Designing a minibinder for a fungal NAD(P)-binding domain

A tryptophan on one of the target's helices is the most distinctive residue of this site, its broad ring offering both a greasy face and a hydrogen-bond donor. Around it lie other nonpolar side chains, bordered by charged residues and loops. The target is an NAD(P)-binding domain-containing protein from Hypocreomycetidae, and the binder is a helical protein of 70 residues. Nothing here was measured experimentally: all structures and effects on binding are computational predictions.

Target sequence: MAILRVGVIGATGMTGSHAAVELLNRGHHVVGVSRNPSTLGENERYEPRSIDLGNSDVLDIAQQLHDLDVVVNAYGPHSQLGSSFAYRSFVEMTRKILLASREAKVPYFVMVGGAGSLGIPDKPYVTAADDPSFFSAYGKAMLASEAYVAHCQDWAKDFGSRLKAAREAWLAERDGKGTAETRRILEGVDEMMTDMNCQGVDFITGARATYMFFDGNTSFKWTYISPPPLYRPGTRTGSYEVVLDSMPLGPARNEGSDSKFSIFDGRLQSISVPDMAVAIADEVEQQTKAWKHWCPFTEDLDDLPGPTYTSIT

Starting binder: GKGSFFDFLFLFYFNIYWYKTFKDEMSEEEKEEILEEMRDVVIDFYENSDEDFSEEEMEELLEKIDELGE

Predicted structure:
């Protein structure tokens, strides 16, 4: 396997840190491009290149992308809470980074997207951002995971404790022990997911919108990798499945007997962040999914060991 | 700093809607305690996060908490 020089935009974020460390562990040279890329740590094959992307134009960014074989764009959406244009900064930053990579003549562009780019299997031209039932199913999937709720309680204290209370309400309803209080809690969760559909659309709309820069474009070499909806800390297994263009869904329910379940309920899929990094690094090396939009996924989310962010050790 | 930025924002909004759902069942003291806990979590995440989360973004979240309490 040839040794590559790989730029990682957003090298200190969740996806970026794991991708950078995975590539370093494989023996590649990694160039971290972010505001404070040195916080990833020190390694003889790691070159930090500091830049304030938000206040840089295309040519400024291009100067930081020199001498790269591949660029991995793991720049994630920033918080734009309180702004009616929350996804605009992600779309604009993706545009600048893409153009900068072209200016620097980087031969392969690896875009890390999000579940919002993925189509819905029985609804052509519809993505997760367009279907309110997706967000309801997402909320239920979070409550259905004891490990995820425990993770949130561990680091988020009171924020996580209320999520645990919602899980207890969800269990009670599941077990036929629901009360007026448990139903009210879960109705509040559904209301939240409806409103977060507007704000969550802002986060995942960026993935849908940024895919339009790539779809059908053969003027440069790219791949677009979107994690599945349940993207979490977890184990590095080195194994994953792949689906092209569509959201992966688990086995279908008996749809003829229960109309209160959406096609997403209980069927959303996952990947751990270290396995997402494995999938990114595999594609950096193999380049077998050029001009493809794909989602690596697993079916197992029972455990969230390991850090949300990693570093060079 | 162990949570992702997306999960932090999800939990922030989850707690806003928890407050809205139950505020009519709370004393004024209980309401103020929850709002102050929310501010503390936002500030702790800003101070301890590995994310490039700006002071301006933190202040926007704190403003939402203040508006919630009005």
């Amino acid at each position: 396997m040839a040794i590559l020089r790989v730029g990682v935009i957003g090298a200190t974020g969740m996806t970026g840190s794991h991708a950078a460390v995975e590539l370093l562990n494989r023996g590649h040279h990694v160039v971290g491009v972010s505001r404070n890329p040195s916080t990833l740590g020190e390694n003889e094959r790691y070159e930090p290149r500091s830049i304030d992307l938000g206040n840089s134009d295309v040519l400024d960014i291009a100067q930081q992308l020199h001498d790269l074989d591949v660029v991995v764009n793991a720049y994630g959406p920033h918080s734009q809470l309180g702004s009616s244009f929350a996804y605009r900064s992600f779309v604009e930053m993706t545009r600048k980074i893409l153009l900068a990579s072209r200016e620097a003549k980087v031969p392969y562009f690896v875009m890390v997207g999000g579940a919002g780019s993925l189509g819905i299997p029985d609804k052509p031209y519809v993505t997760a951002a367009d279907d309110p039932s997706f967000f309801s199913a997402y909320g239920k999937a979070m409550l259905a995971s004891e490990a995820y709720v425990a993770h949130c309680q561990d680091w988020a204290k009171d924020f996580g404790s209320r999520l645990k209370a919602a899980r207890e309400a969800w269990l009670a309803e599941r077990d036929g022990k629901g009360t007026a209080e448990t139903r009210r809690i879960l109705e509040g969760v559904d209301e939240m997911m409806t409103d977060m559909n507007c704000q969550g659309v802002d986060f995942i709309t960026g993935a849908r919108a940024t895919y339009m820069f790539f779809d059908g474009n053969t003027s440069f070499k790219w791949t677009y990798i979107s994690p599945p909806p349940l993207y979490r800390p977890g184990t590095r297994t080195g194994s994953y499945e792949v689906v092209l263009d569509s959201m992966p869904l688990g086995p279908a329910r008996n749809e003829g007997s229960d109309s209160k379940f959406s096609i997403f309920d209980g069927r959303l899929q996952s990947i751990s962040v270290p396995d997402m990094a494995v999938a990114i690094a595999d594609e950096v090396e193999q380049q077998t999914k050029a001009w493809k939009h794909w989602c690596p996924f697993t079916e197992d989310l029972d455990d969230l060991p390991g850090p949300t962010y990693t570093s060079i050790t | 700093g162990k949570g992702s930025f997306f999960d932090f924002l999800f939990l922030f909004y989850f707690n806003i809607y928890w407050y809205k759902t139950f505020k009519d069942e709370m004393s004024e003291e209980e309401k103020e305690e929850i709002l102050e806990e929310m501010r503390d979590v936002v500030i702790d995440f800003y101070e301890n996060s590995d994310e490039d989360f700006s002071e301006e973004e933190m202040e926007e979240l704190l403003e939402k908490i203040d508006e919630l309490g009005e």

The tryptophan is the target's Trp155, and the binder lays its first helix against it and the neighboring Phe159. Each trial changes the parent sequence, the best binder so far, and is compared with it.

Trial 1 is T21N + E57I. Thr21 in the binder's first helix rests on the target's Arg184, and Glu57 in the third hydrogen-bonds to the backbone of target Ser79. The pair is predicted to be harmless, with no real gain, so the parent stays. Asn21 only grazes the target, while Ile57 finds the target's Leu81, a nonpolar contact that may offset the lost bond.

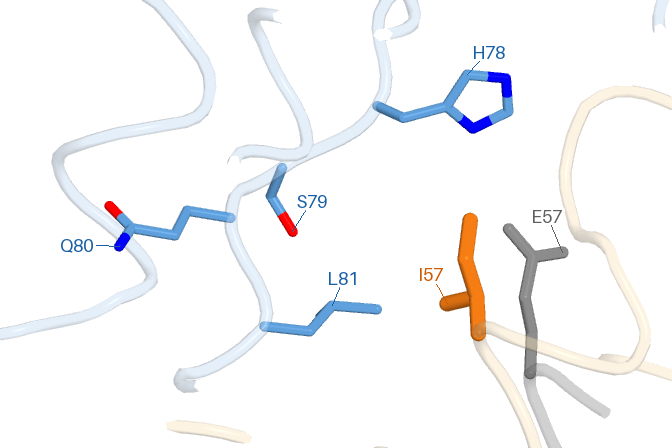
E57I near the target's His78, Ser79 and Leu81, with the old side chain gray, the new one orange and target residues blue. Only one of the repeated predictions is pictured each time, with dashes for its possible hydrogen bonds; a bond that most other predictions lack is treated as absent in the text.

Trial 2 is L11M + Y17T + E57K. In the first helix, Leu11 nestles among the target's Cys152, Trp155, Phe159 and Leu163, and Tyr17 lies on target Met192 and hydrogen-bonds to Asp195. Glu57 holds the target's Ser79. The variant underperforms in silico. Met11 keeps the leucine's partners and Lys57 bonds to the backbone of target Gly82, but the short Thr17 loses Asp195, a plausible cost.

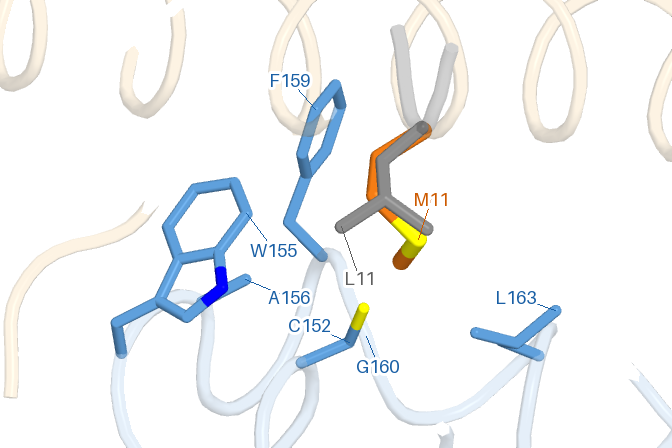
L11M among the target's Cys152, Trp155, Phe159 and Leu163.

Trial 3 makes K2E + F8M + F22L. The backbone of Lys2, in the opening loop, bonds to the target's Thr308. In the first helix, Phe8 touches target Trp155, and Phe22 covers target Arg184 and Ile185. The set is predicted to be harmful. Glu2 and Met8 keep the old contacts, but Leu22 hardly reaches the target, so the loss of that ring may be responsible.

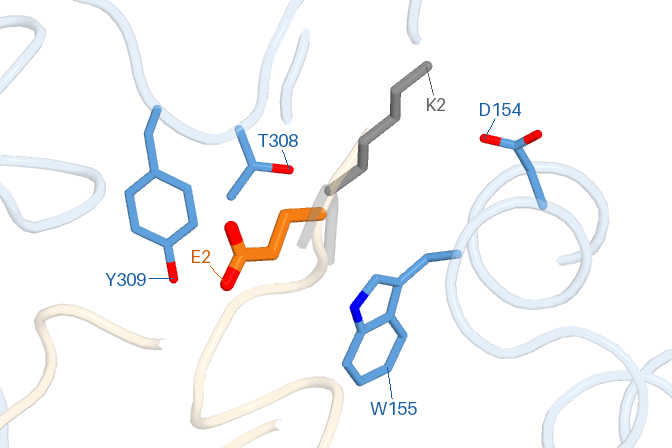
K2E near the target's Trp155, Thr308 and Tyr309.

Trial 4 pairs W18Y + E51D. Trp18 in the first helix spans the target's Arg162, Ala165 and Ile185, while Glu51, in the loop between the second and third helices, hydrogen-bonds to target Tyr309. This design underperforms the parent in silico. Asp51 switches to the target's Arg35 and His78. Tyr18 retains only Arg162, suggesting that a single ring covers too little of this patch.

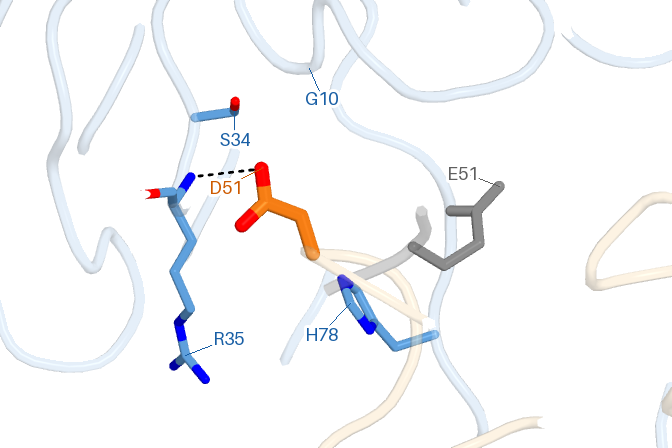
E51D near the target's Ser34, Arg35 and His78, with the old binder laid onto the new pose.

Trial 5 is G3K + M38Y + E60V. Gly3 in the opening loop bonds through its backbone to the target's Tyr309, Met38 in the second helix touches target Phe159, and Glu60 in the third skims the target loop around Leu81. The combination is predicted to be harmful. The new residues keep similar contacts, though the binder's Lys2 and Ile34 lose theirs. The contacts identify no clear cause.

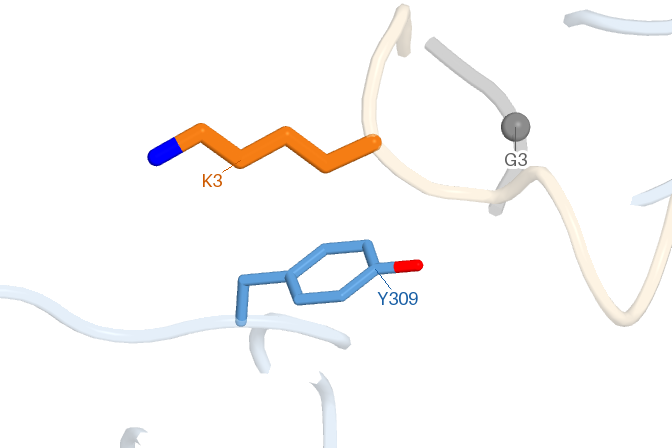
G3K beside the target's Tyr309, with the old binder laid onto the new pose.

Trial 6 combines L11F + W18Y, replacing the leucine beside the target's Cys152 and Leu163 and the tryptophan over its Arg162, Ala165 and Ile185. In silico, the pair underperforms. Phe11 loses Cys152 and Leu163, and Tyr18 again keeps only Arg162. The binder's Asn15 also lets go of target Phe159, so a rigid ring at position 11 may disturb the helix's seating.

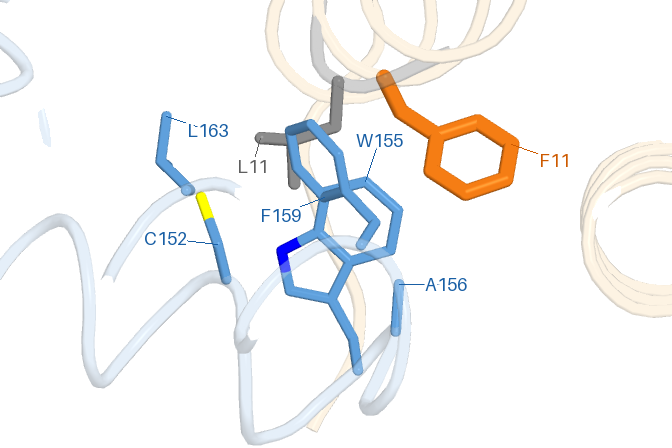
L11F among the target's Cys152, Trp155, Phe159 and Leu163.

Trial 7 is E51D + D52E + K64Q. Glu51 bonds to the target's Tyr309, and its loop neighbor Asp52 to target Arg35 and His78. Lys64 in the third helix has no stable partner. The set is predicted to be helpful and becomes the parent sequence. The acids trade roles: Asp51 takes the salt bridge to Arg35 and the bond to His78, while the longer Glu52 reaches the target's Gly13, Met14 and Tyr309. The binder's Asp50 gains bonds to target Thr12, Ser34 and Arg35, and Gln64 remains free. Since E51D also appeared in an unsuccessful pair, the benefit may depend on rearranging the loop as a whole.

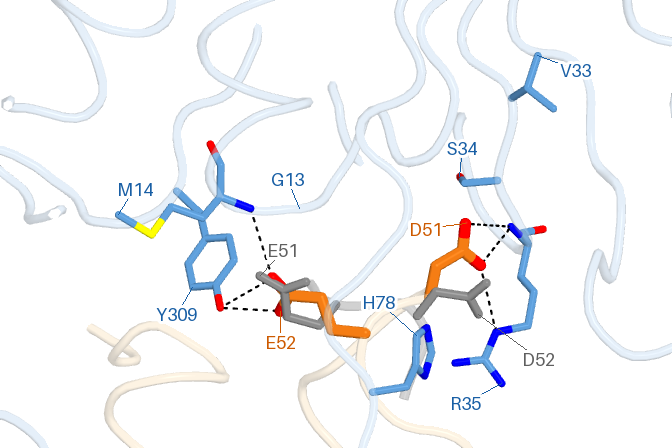
E51D + D52E near the target's Gly13, Met14, Arg35, His78 and Tyr309, with the old binder laid onto the new pose.

Trial 8 changes the first helix with L9H + N15L + Y17F. Leu9 has no steady contact in this parent, Asn15 hydrogen-bonds to the target's Arg162, and Tyr17 to its Asp195. The result underperforms in silico. His9 merely brushes target Met196. Leu15 and Phe17 still lie against the target, but neither side chain can make the old hydrogen bond, which probably leaves those charged partners less well satisfied.

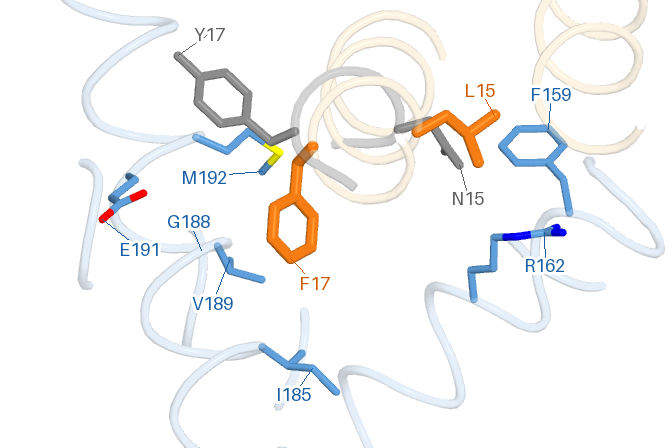
Y17F + N15L with the target's Phe159, Arg162, Ile185 and Met192.

Trial 9 is F5Y + V41A. Phe5 in the first helix rests on the target's Pro77, and Val41 in the second on its Phe159. The variant outperforms the parent in silico and replaces it. Tyr5 keeps Pro77 and adds a hydrogen bond to the backbone of target Ser79. Ala41 still touches Phe159, now joined by the binder's Phe8. The added hydroxyl, the extra room, or both could explain the gain.

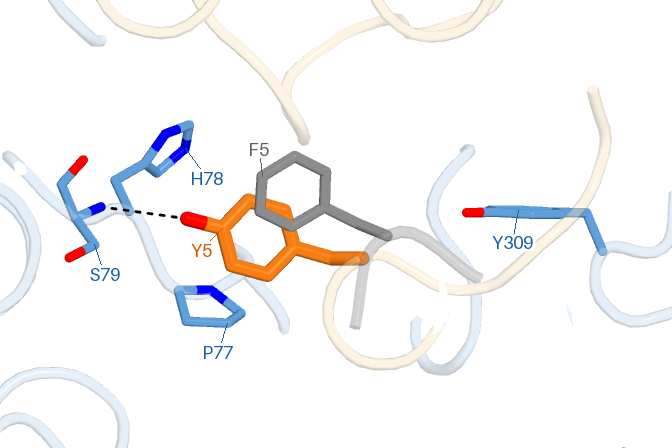
F5Y beside the target's Pro77, His78 and Ser79.

Trial 10 makes E25Q + E52K + Q64E. Glu25, late in the first helix, forms a salt bridge with the target's Arg184. Glu52 lies against target Gly13 and Tyr309, and Gln64 grazes target Leu81. These changes are predicted to be very harmful. Gln25 loses the salt bridge, Lys52 keeps only Tyr309, and Glu64 touches nothing consistently. Removing acids near the target's arginines is a likely cause.

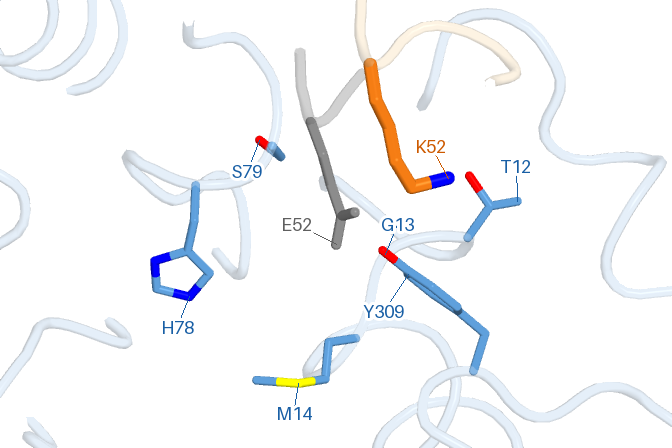
E52K near the target's Gly13, Met14 and Tyr309.

Trial 11 is F22V + D51Q. Phe22 covers the target's Glu181, Arg184 and Ile185, while Asp51 pairs with its Arg35 and contacts Ser34, Tyr75 and His78. The design underperforms by a wide margin in silico. Neither replacement holds a steady contact. Valine is probably too short and glutamine lacks the charge, but their separate costs are unknown.

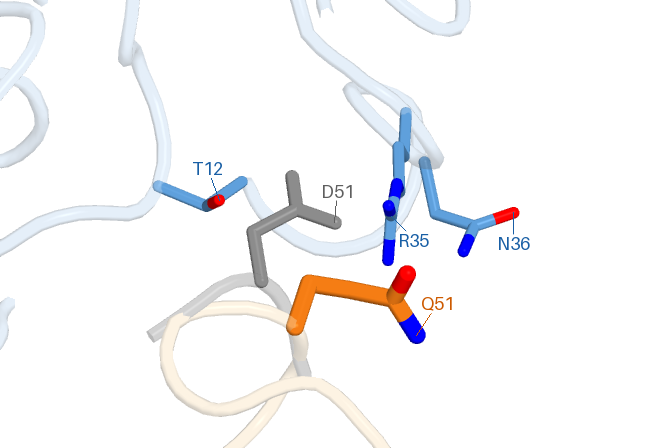
D51Q near the target's Thr12, Arg35 and Asn36, with the old binder laid onto the new pose.

Trial 12 pairs F10M + E52R. Phe10 in the first helix sits among the target's Met142, Leu163, Met192 and Met193, and Glu52 meets its Gly13 and Tyr309. The pair is predicted to be harmful. Met10 retains only Met142, suggesting that this pocket suits a broad ring. Arg52 bonds to the backbone of target Thr12, but its positive charge may fit poorly in an acidic loop that engages target Arg35.

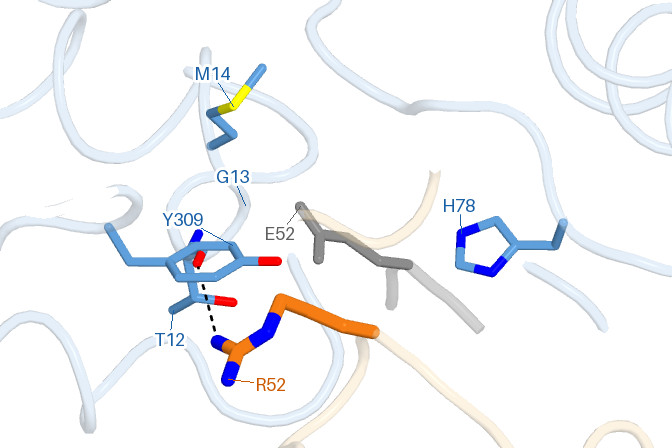
E52R near the target's Thr12, Gly13 and Tyr309.

Trial 13 is G3P + D50P. Gly3 bonds to the target's Tyr309, and the loop residue Asp50 to its Thr12, Ser34, Arg35 and Asn36. In silico, this variant underperforms. Pro3 keeps its bond and touches target Trp155, but Pro50 retains just a backbone bond to Arg35. Losing the carboxylate's network probably matters, and proline may also constrain either loop.

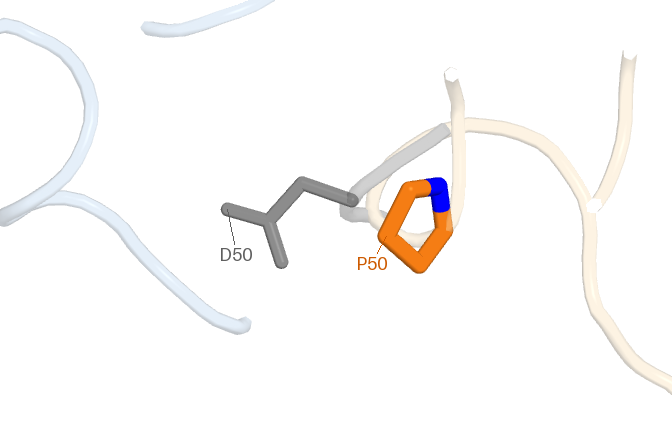
D50P with the old binder laid onto the new pose, and no target residue close enough to be drawn.

Trial 14 makes D7E + F8L in the first helix. Asp7 hydrogen-bonds to the target's Tyr148, and Phe8 lies on its Trp155 and Phe159. The pair is predicted to be helpful and is carried forward. Glu7 now bonds to the target's His151 and Trp155 as well as Tyr148, while Leu8 keeps both aromatic partners. Glutamate's longer reach is an appealing explanation, though it is not tested alone.

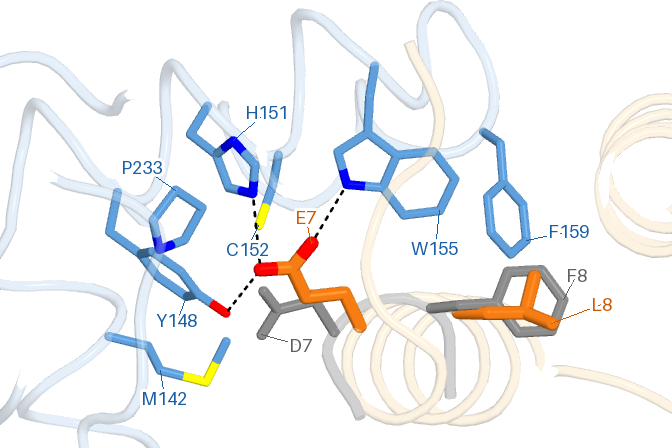
D7E + F8L with the target's Tyr148, His151, Trp155 and Phe159.

Trial 15 is G3K + F12L. Gly3 has its backbone bond to the target's Tyr309, and Phe12 in the first helix only skims target Phe159. The predicted effect is strongly harmful. Yet Lys3 adds the target's His151, Asp154 and Trp155, and Leu12 settles against Phe159. Despite a few losses nearby, the contacts do not explain so large a drop. Every variant replacing Gly3 has fared worse, hinting that its small size or flexibility matters.

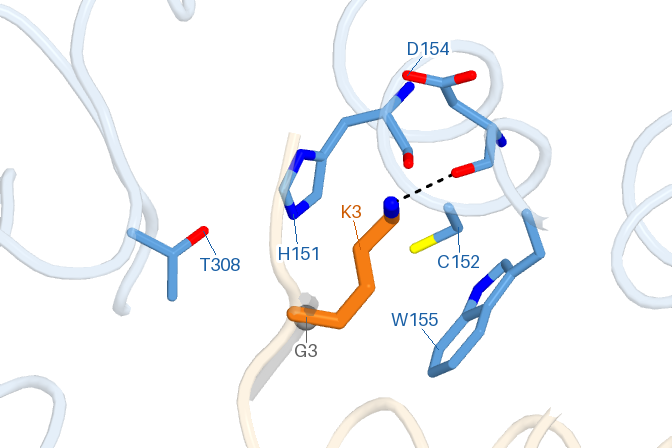
G3K near the target's His151, Asp154 and Trp155.

Trial 16 is K2R + I34L. Lys2 bonds to the target's Tyr309, and Ile34 in the second helix leans on its Arg162. The changes are predicted to be harmless but no improvement, and the parent stays. Arg2 still touches Tyr309 and bonds through its backbone to target Thr308, while Leu34 keeps Arg162, as might be expected of conservative substitutions.

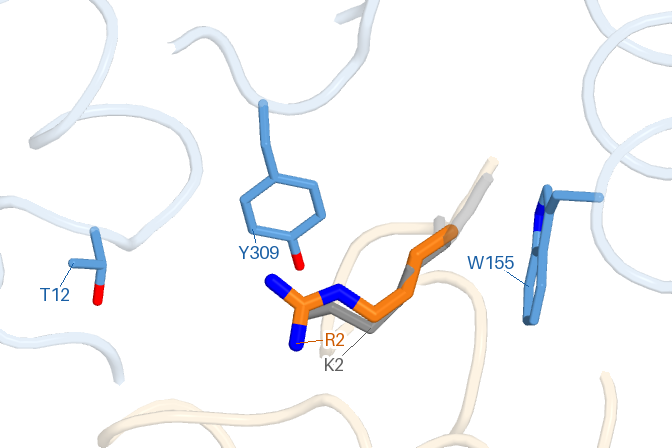
K2R near the target's Thr12, Trp155 and Tyr309.

The best design comes from trial 14 and carries F5Y + D7E + F8L + V41A + E51D + D52E + K64Q. It far outperforms the start in silico, with a confidently predicted interface.

Final binder: GKGSYFELLFLFYFNIYWYKTFKDEMSEEEKEEILEEMRDAVIDFYENSDDEFSEEEMEELLEQIDELGE

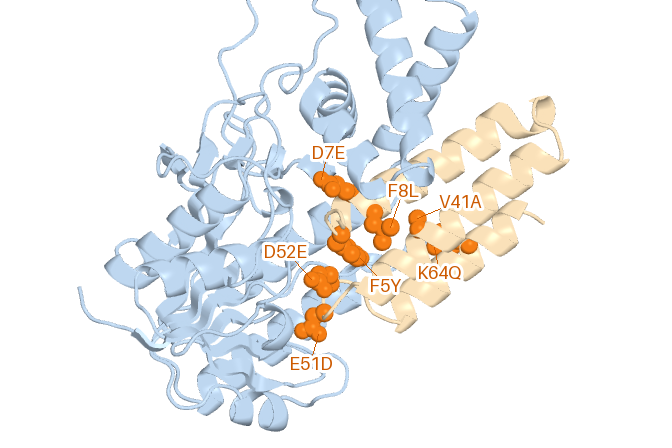
The final complex, with the target pale blue, the binder pale orange and side chains that differ from the start shown as orange spheres.

The predictions favor a first helix that fills the target's nonpolar surface, though every trial combines changes and single positions are judged by inference. The binder's Leu8 and Leu11 suit the target's Trp155 and Phe159, with a small Ala41 alongside. Aromatic rings at binder positions 10, 14, 18 and 22 cover the stretch from target Met142 to Ile185. Around this core, the favored polar pairings, binder first, are Tyr5 with Ser79, Glu7 with Tyr148, His151 and Trp155, Asn15 with Arg162, Tyr17 with Asp195, and Glu25 with Arg184.

The second predicted anchor is the binder's acidic loop of Asp50, Asp51 and Glu52, set against the target's Thr12, Arg35 and Tyr309. The models argue against neutralizing or reversing those charges, shrinking the rings at binder positions 10, 18 and 22, removing the polar groups at 15 and 17, or replacing Gly3.